# Fitting an antibody to a charged patch on NAD kinase

Charged and polar side chains are comfortable in water, so a binder that covers them has to replace the interactions they give up. That is the problem posed by this site on NAD kinase (nadK) from Syntrophomonas wolfei subsp. wolfei. Its strands and loops display glutamates, arginines, glutamines and a lysine, with a few hydrophobic residues scattered among them.

The target sequence: MKIILVNNRFKENTEKKAQEIAGQLSALNVEVIIDNGLDEPYAGTVDFIMVLGGDGTMLRAARRYGQRAIPVLGVNMGTVGFLSNIEINELAEYLPLILREEYSLEARMMLEVAVFQQQSLLTRVFCLNELLLRSNSPRMLSFALEISGQKLEPYRGDGLIVSTTTGSTAYSLSAGGPIADPQLDAFIVTPVASHIINKRPLVVSPEREISLHLLEEREAIIGIDGQIKMDFGAENRVLIKRAPHPLLMVNLKAKPFFTSIDRSLQRQ

The starting antibody Fv: VH: QVQLVESGGGVVQPGRSLRLSCTASGFTFSNYGVHWVRQAPGKGLEWVAAISYEGSNKYYAESVKGRFTISRDNSKNILFLQMDSLRLEDTAVYYCAKDTLWFGRSPYGMDVWGQGTLVTFSS VL: DIQMTQSPSSVSASVGDRVTITCRASQGISSWLAWYQQKPGKAPKLLIYAASSLQSGVPSRFSGSGSGSDFTLTISSLQPEDFATYYCQQANSYPLTFGGGTKVEHK

None of these antibodies has been made or tested, and every structure and binding effect is a prediction. HC and LC mark the binder's heavy and light chains, and residues without a chain label belong to the target. Numbering is sequential along each chain. Each variant is built on the template, meaning the best design so far.

## The HC CDR3 loop

HC W102N brings a large predicted loss. The tryptophan lies against Gln118, Gln119 and Arg237 and hydrogen-bonds to the Gln118 backbone. With asparagine, the antibody cannot be placed reliably on the target. A small amide probably cannot replace the broad surface that an indole offers these long side chains.

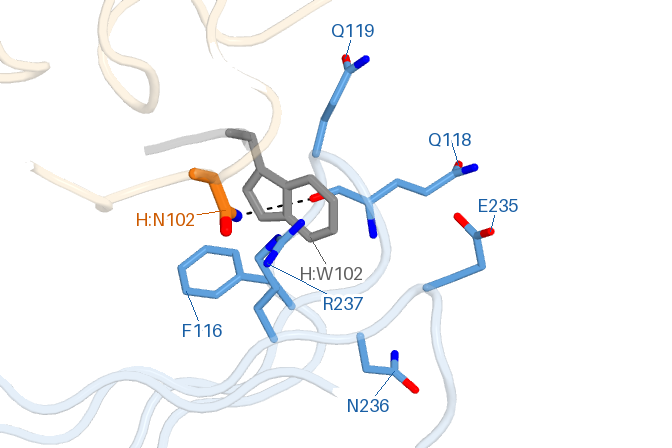
HC W102N near Gln118, Gln119 and Arg237, with the old side chain in gray, the new one in orange and target residues in blue. Only one of the repeated predictions is pictured each time, with dashes for its possible hydrogen bonds; the discussion ignores those that don't recur across predictions.

Two positions along, HC G104S gives a predicted gain. Glycine only grazes Arg237, whereas serine hydrogen-bonds to Glu146. Nearby, HC Ser106 trades its hydrogen bond to the Gly149 backbone for one to Lys151. A small hydroxyl is a good partner for a carboxylate, which plausibly explains the benefit. This variant becomes the template.

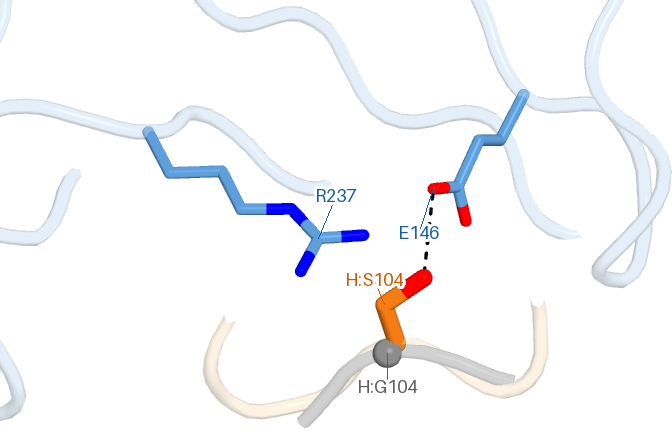
HC G104S with Glu146 and Arg237.

HC W102Y leaves predicted binding about the same. Tyrosine retains the packing against Phe116, Gln118 and Arg237 and adds hydrogen bonds to the target backbone, but it gives up Gln119 and Asn236. Elsewhere, new contacts appear while HC Ser106 loses its bond to Lys151. The exchanges seem to cancel, and tryptophan stays.

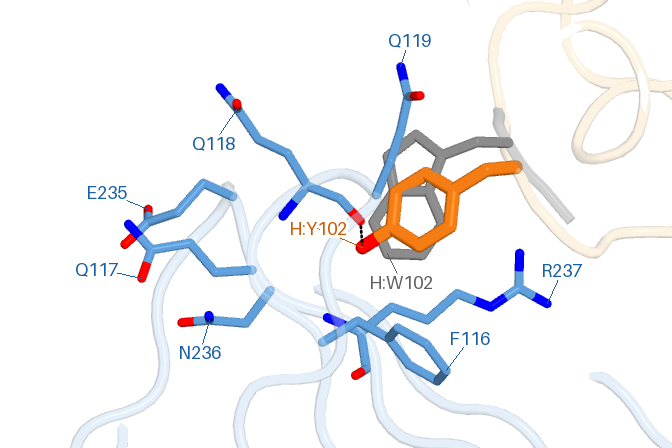
HC W102Y among Phe116, Gln118, Gln119, Asn236 and Arg237.

Combining HC Y108Q with LC S30R, in LC CDR1, causes a large predicted loss. In the template, HC Tyr108 hydrogen-bonds to Glu146 and rests against it, Lys151 and His213, while LC Ser30 touches Glu153. The variant has no dependable binding geometry. Removing such a well-connected ring is a likely cause, but its effect cannot be separated from that of the bulky arginine.

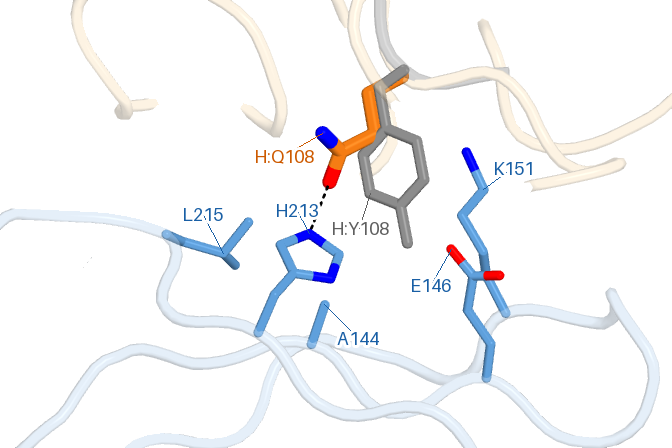
HC Y108Q beside Glu146, Lys151 and His213.

A large predicted loss also follows HC T100H/S104G. Returning to glycine removes the hydroxyl that bonds to Glu146, and the model again fails to settle on a convincing complex. Yet the starting antibody docks with that glycine, and HC Thr100 has no consistent target contact, so the contacts do not explain the size of the drop.

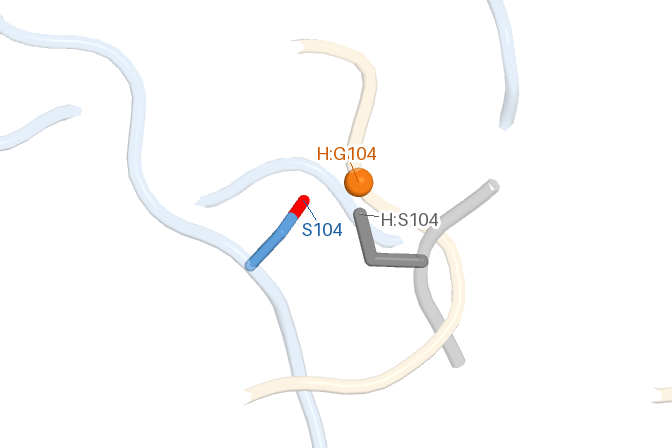
HC S104G, with the old binder overlaid on the new pose and the target's own Ser104 drawn.

## LC CDR2 and the HC loops

HC Y32F with LC S53T produces no appreciable predicted change. In HC CDR1, phenylalanine replaces a hydrogen bond to Gln119 with packing against it. In LC CDR2, threonine preserves serine's hydrogen bond to the Leu215 backbone, as a similar hydroxyl might be expected to. HC Leu101 also loses touch with His213. The template is unchanged.

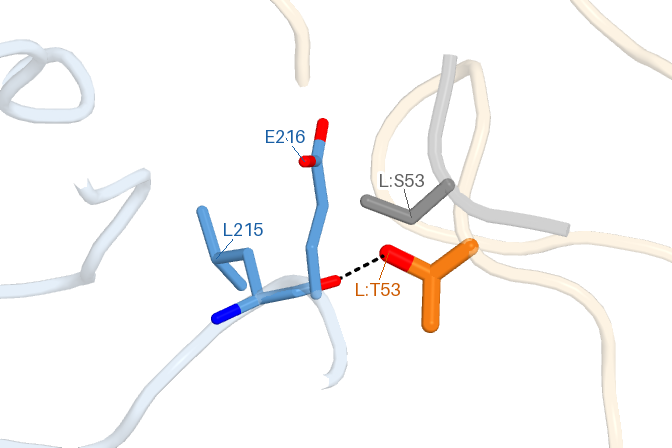
LC S53T next to Leu215 and Glu216.

For HC T100H/P107S with LC S52R, the result is a probable predicted loss. HC His100 finds no lasting partner, and HC Ser107 keeps proline's backbone hydrogen bond to Lys151. LC Arg52, replacing a serine with no regular contact, brings its positive charge close to Arg156. The antibody shifts, and HC Trp102 stops packing against Arg237. Charge repulsion or an altered HC loop could contribute, but neither is isolated.

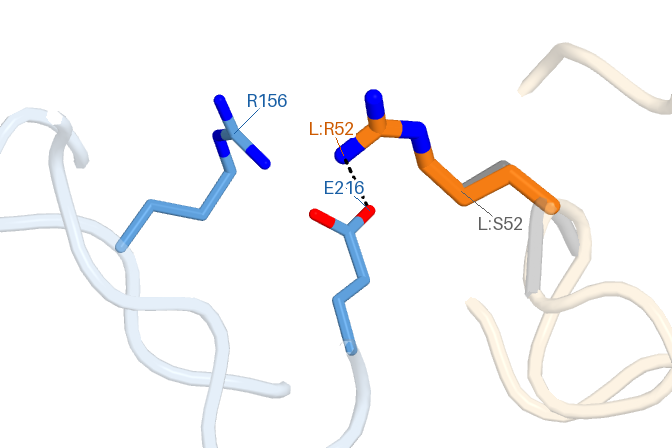
LC S52R with Arg156 and Glu216.

LC S52R/S53T yields a predicted gain, and both substitutions enter the template. LC Thr53 maintains the bond to the Leu215 backbone, while LC Arg52 now only brushes Arg156. Elsewhere, HC Phe103 loses a backbone hydrogen bond to Arg237. These contacts offer no clear explanation, and the credit belongs to the pair.

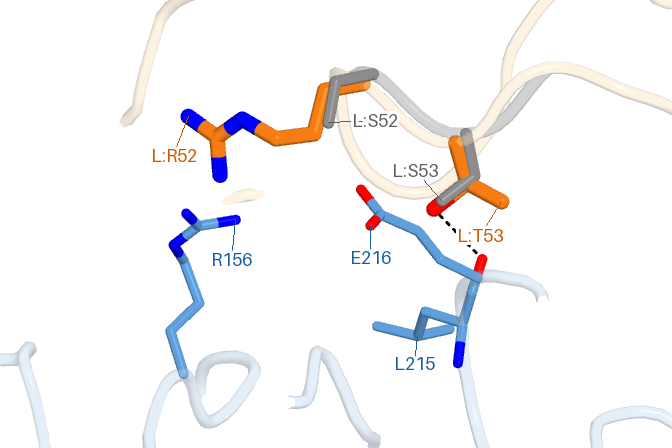
LC S52R/S53T alongside Arg156, Leu215 and Glu216.

On its own, HC P107S is predicted to be roughly neutral. The hydrogen bond to Lys151 comes from the backbone at this position, so serine can supply it as proline does. The proline ring appears dispensable here, though the template keeps it.

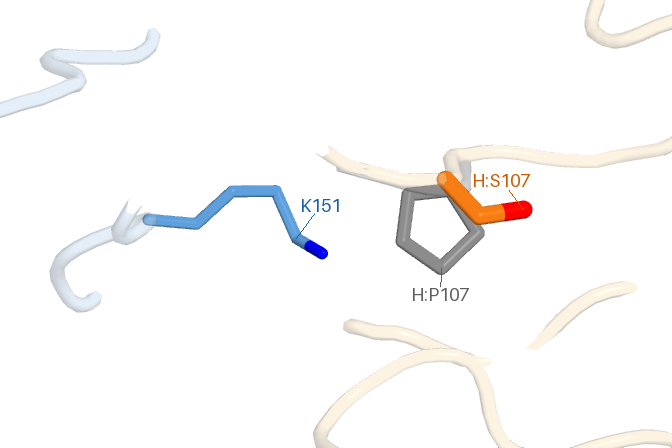
HC P107S beside Lys151.

HC Y32F/V34M/T100H shows neither a clear predicted gain nor a loss. HC Phe32 still packs against Gln119 without tyrosine's hydrogen bond, and HC positions 34 and 100 make no sustained target contact before or after. HC Trp102 leaves Phe116, while hydrogen bonds form elsewhere to Gln118, Gln119 and Arg237. Extra hydrogen bonds need not mean a better design, and none of these substitutions is carried forward.

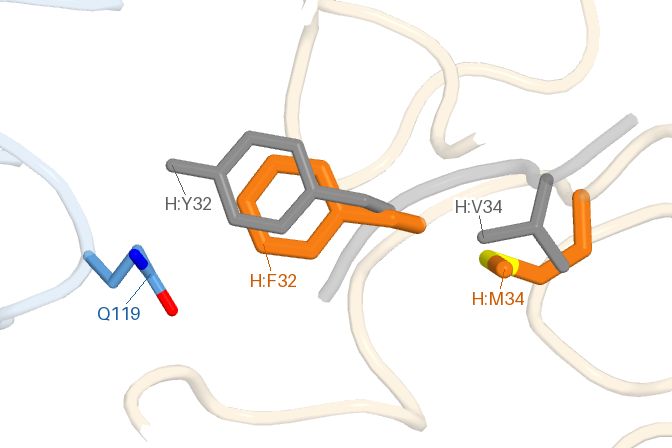
HC Y32F/V34M with Gln119.

## Packing around Arg237, His213 and Lys151

Tried on the current template, HC W102Y registers a predicted loss. Tyrosine packs against the same residues as tryptophan and adds a hydrogen bond to the Gln118 backbone. Neighbouring residues gain contacts too, although HC Leu101 comes away from His213. The contacts do not clearly account for the decline. Since this substitution was neutral before the LC changes, its effect seems to depend on the rest of the antibody.

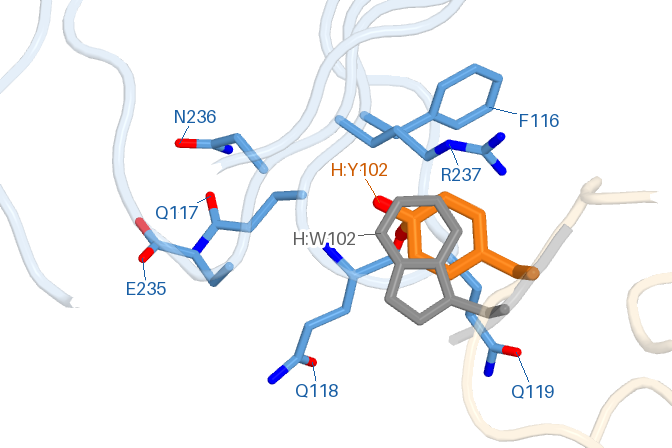
HC W102Y with Phe116, Gln118, Gln119 and Arg237.

HC Y32F/L101I delivers a predicted gain and becomes the template. HC Phe32 again keeps its packing against Gln119 while giving up the hydrogen bond. Leucine at HC position 101 touches both His213 and Arg237, but isoleucine touches only His213, and HC Tyr108 now reaches Ala144. Isoleucine branches closer to the backbone and may seat the loop differently. Earlier variants containing HC Y32F were neutral, which hints at a role for isoleucine without isolating it.

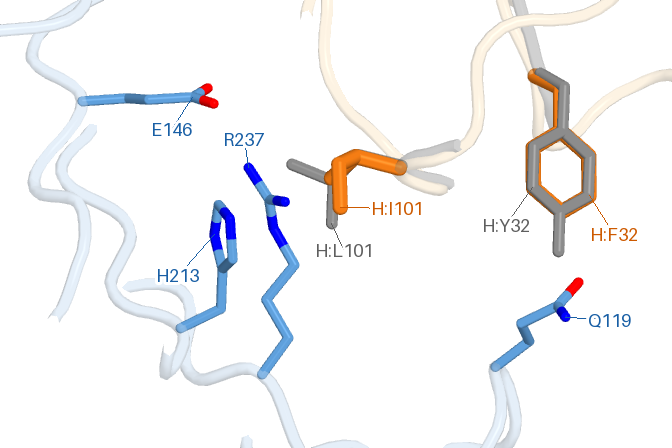
HC Y32F/L101I with Gln119, Glu146, His213 and Arg237.

Adding a methyl group through HC S106T leads to a predicted loss. Threonine keeps serine's hydrogen bond and packing with Lys151 and also touches Glu146 and Gly149. Farther away, HC Asn31 exchanges its hydrogen bond to Gln119 for packing. The methyl may crowd a polar spot or shield the carboxylate from water, and serine remains.

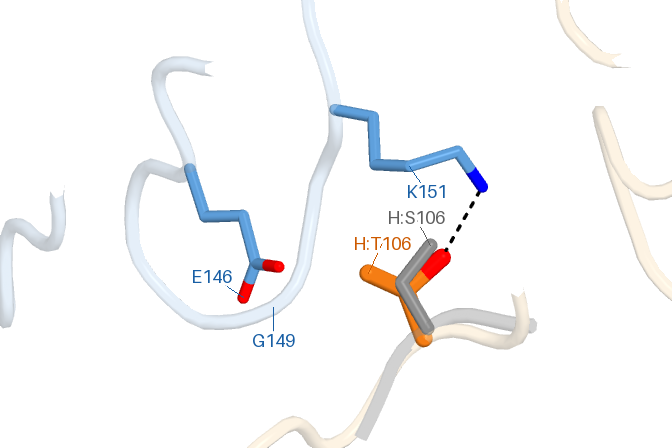
HC S106T among Glu146, Gly149 and Lys151.

HC W102Q/F103L/P107G comes out as a predicted loss. All three positions keep their backbone hydrogen bonds, and HC Leu103 retains contact with Phe116 while adding Leu239. HC Gln102 bonds to the Gln118 backbone but lacks tryptophan's packing against Gln118, Gln119, Glu235 and Arg237. Lost aromatic surface would fit the asparagine result, although the leucine or a more flexible glycine could also matter.

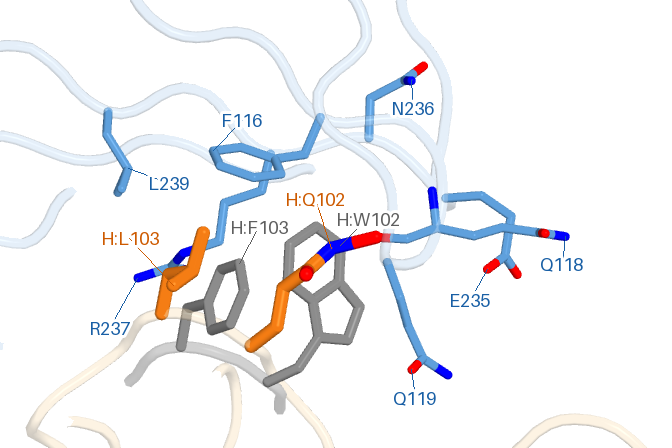
HC W102Q/F103L near Phe116, Gln118, Gln119, Glu235, Arg237 and Leu239.

## The whole interface

The best design carries HC Y32F/L101I/G104S and LC S52R/S53T. It shows a large predicted gain over the starting antibody, with moderate confidence in the modelled interface.

Its sequence: VH: QVQLVESGGGVVQPGRSLRLSCTASGFTFSNFGVHWVRQAPGKGLEWVAAISYEGSNKYYAESVKGRFTISRDNSKNILFLQMDSLRLEDTAVYYCAKDTIWFSRSPYGMDVWGQGTLVTFSS VL: DIQMTQSPSSVSASVGDRVTITCRASQGISSWLAWYQQKPGKAPKLLIYAARTLQSGVPSRFSGSGSGSDFTLTISSLQPEDFATYYCQQANSYPLTFGGGTKVEHK

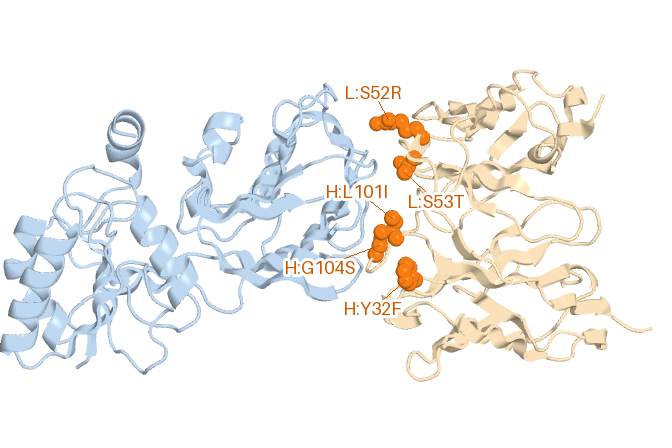
The final complex, with the target in pale blue, the binder in pale orange and side chains that differ from the start as orange spheres.

The predictions favor an interface carried by HC CDR3, with rings lying against long polar side chains and small hydroxyls meeting their charges. Tryptophan is the most dependable residue tried at HC position 102, covering Gln118, Gln119 and Arg237. HC Phe103 meets Phe116, and HC Tyr108 spans Ala144, Glu146, Lys151 and His213. Serines at HC positions 104 and 106 hydrogen-bond to Glu146 and Lys151 respectively. HC Arg105, never varied, forms a salt bridge with Glu209, while HC position 107 works through its backbone and accepts proline or serine.

Around this core, the models favor two pairs. HC Phe32 and HC Ile101 provide nonpolar packing against Gln119 and His213. LC Thr53 bonds to the Leu215 backbone beside LC Arg52, which forms a salt bridge with Glu216 in the final model despite lying near Arg156.

The predictions argue against an amide side chain at HC position 102 and extra bulk at HC position 106. Less directly, they also caution against giving up the ring of HC Tyr108 or the hydroxyl of HC Ser104.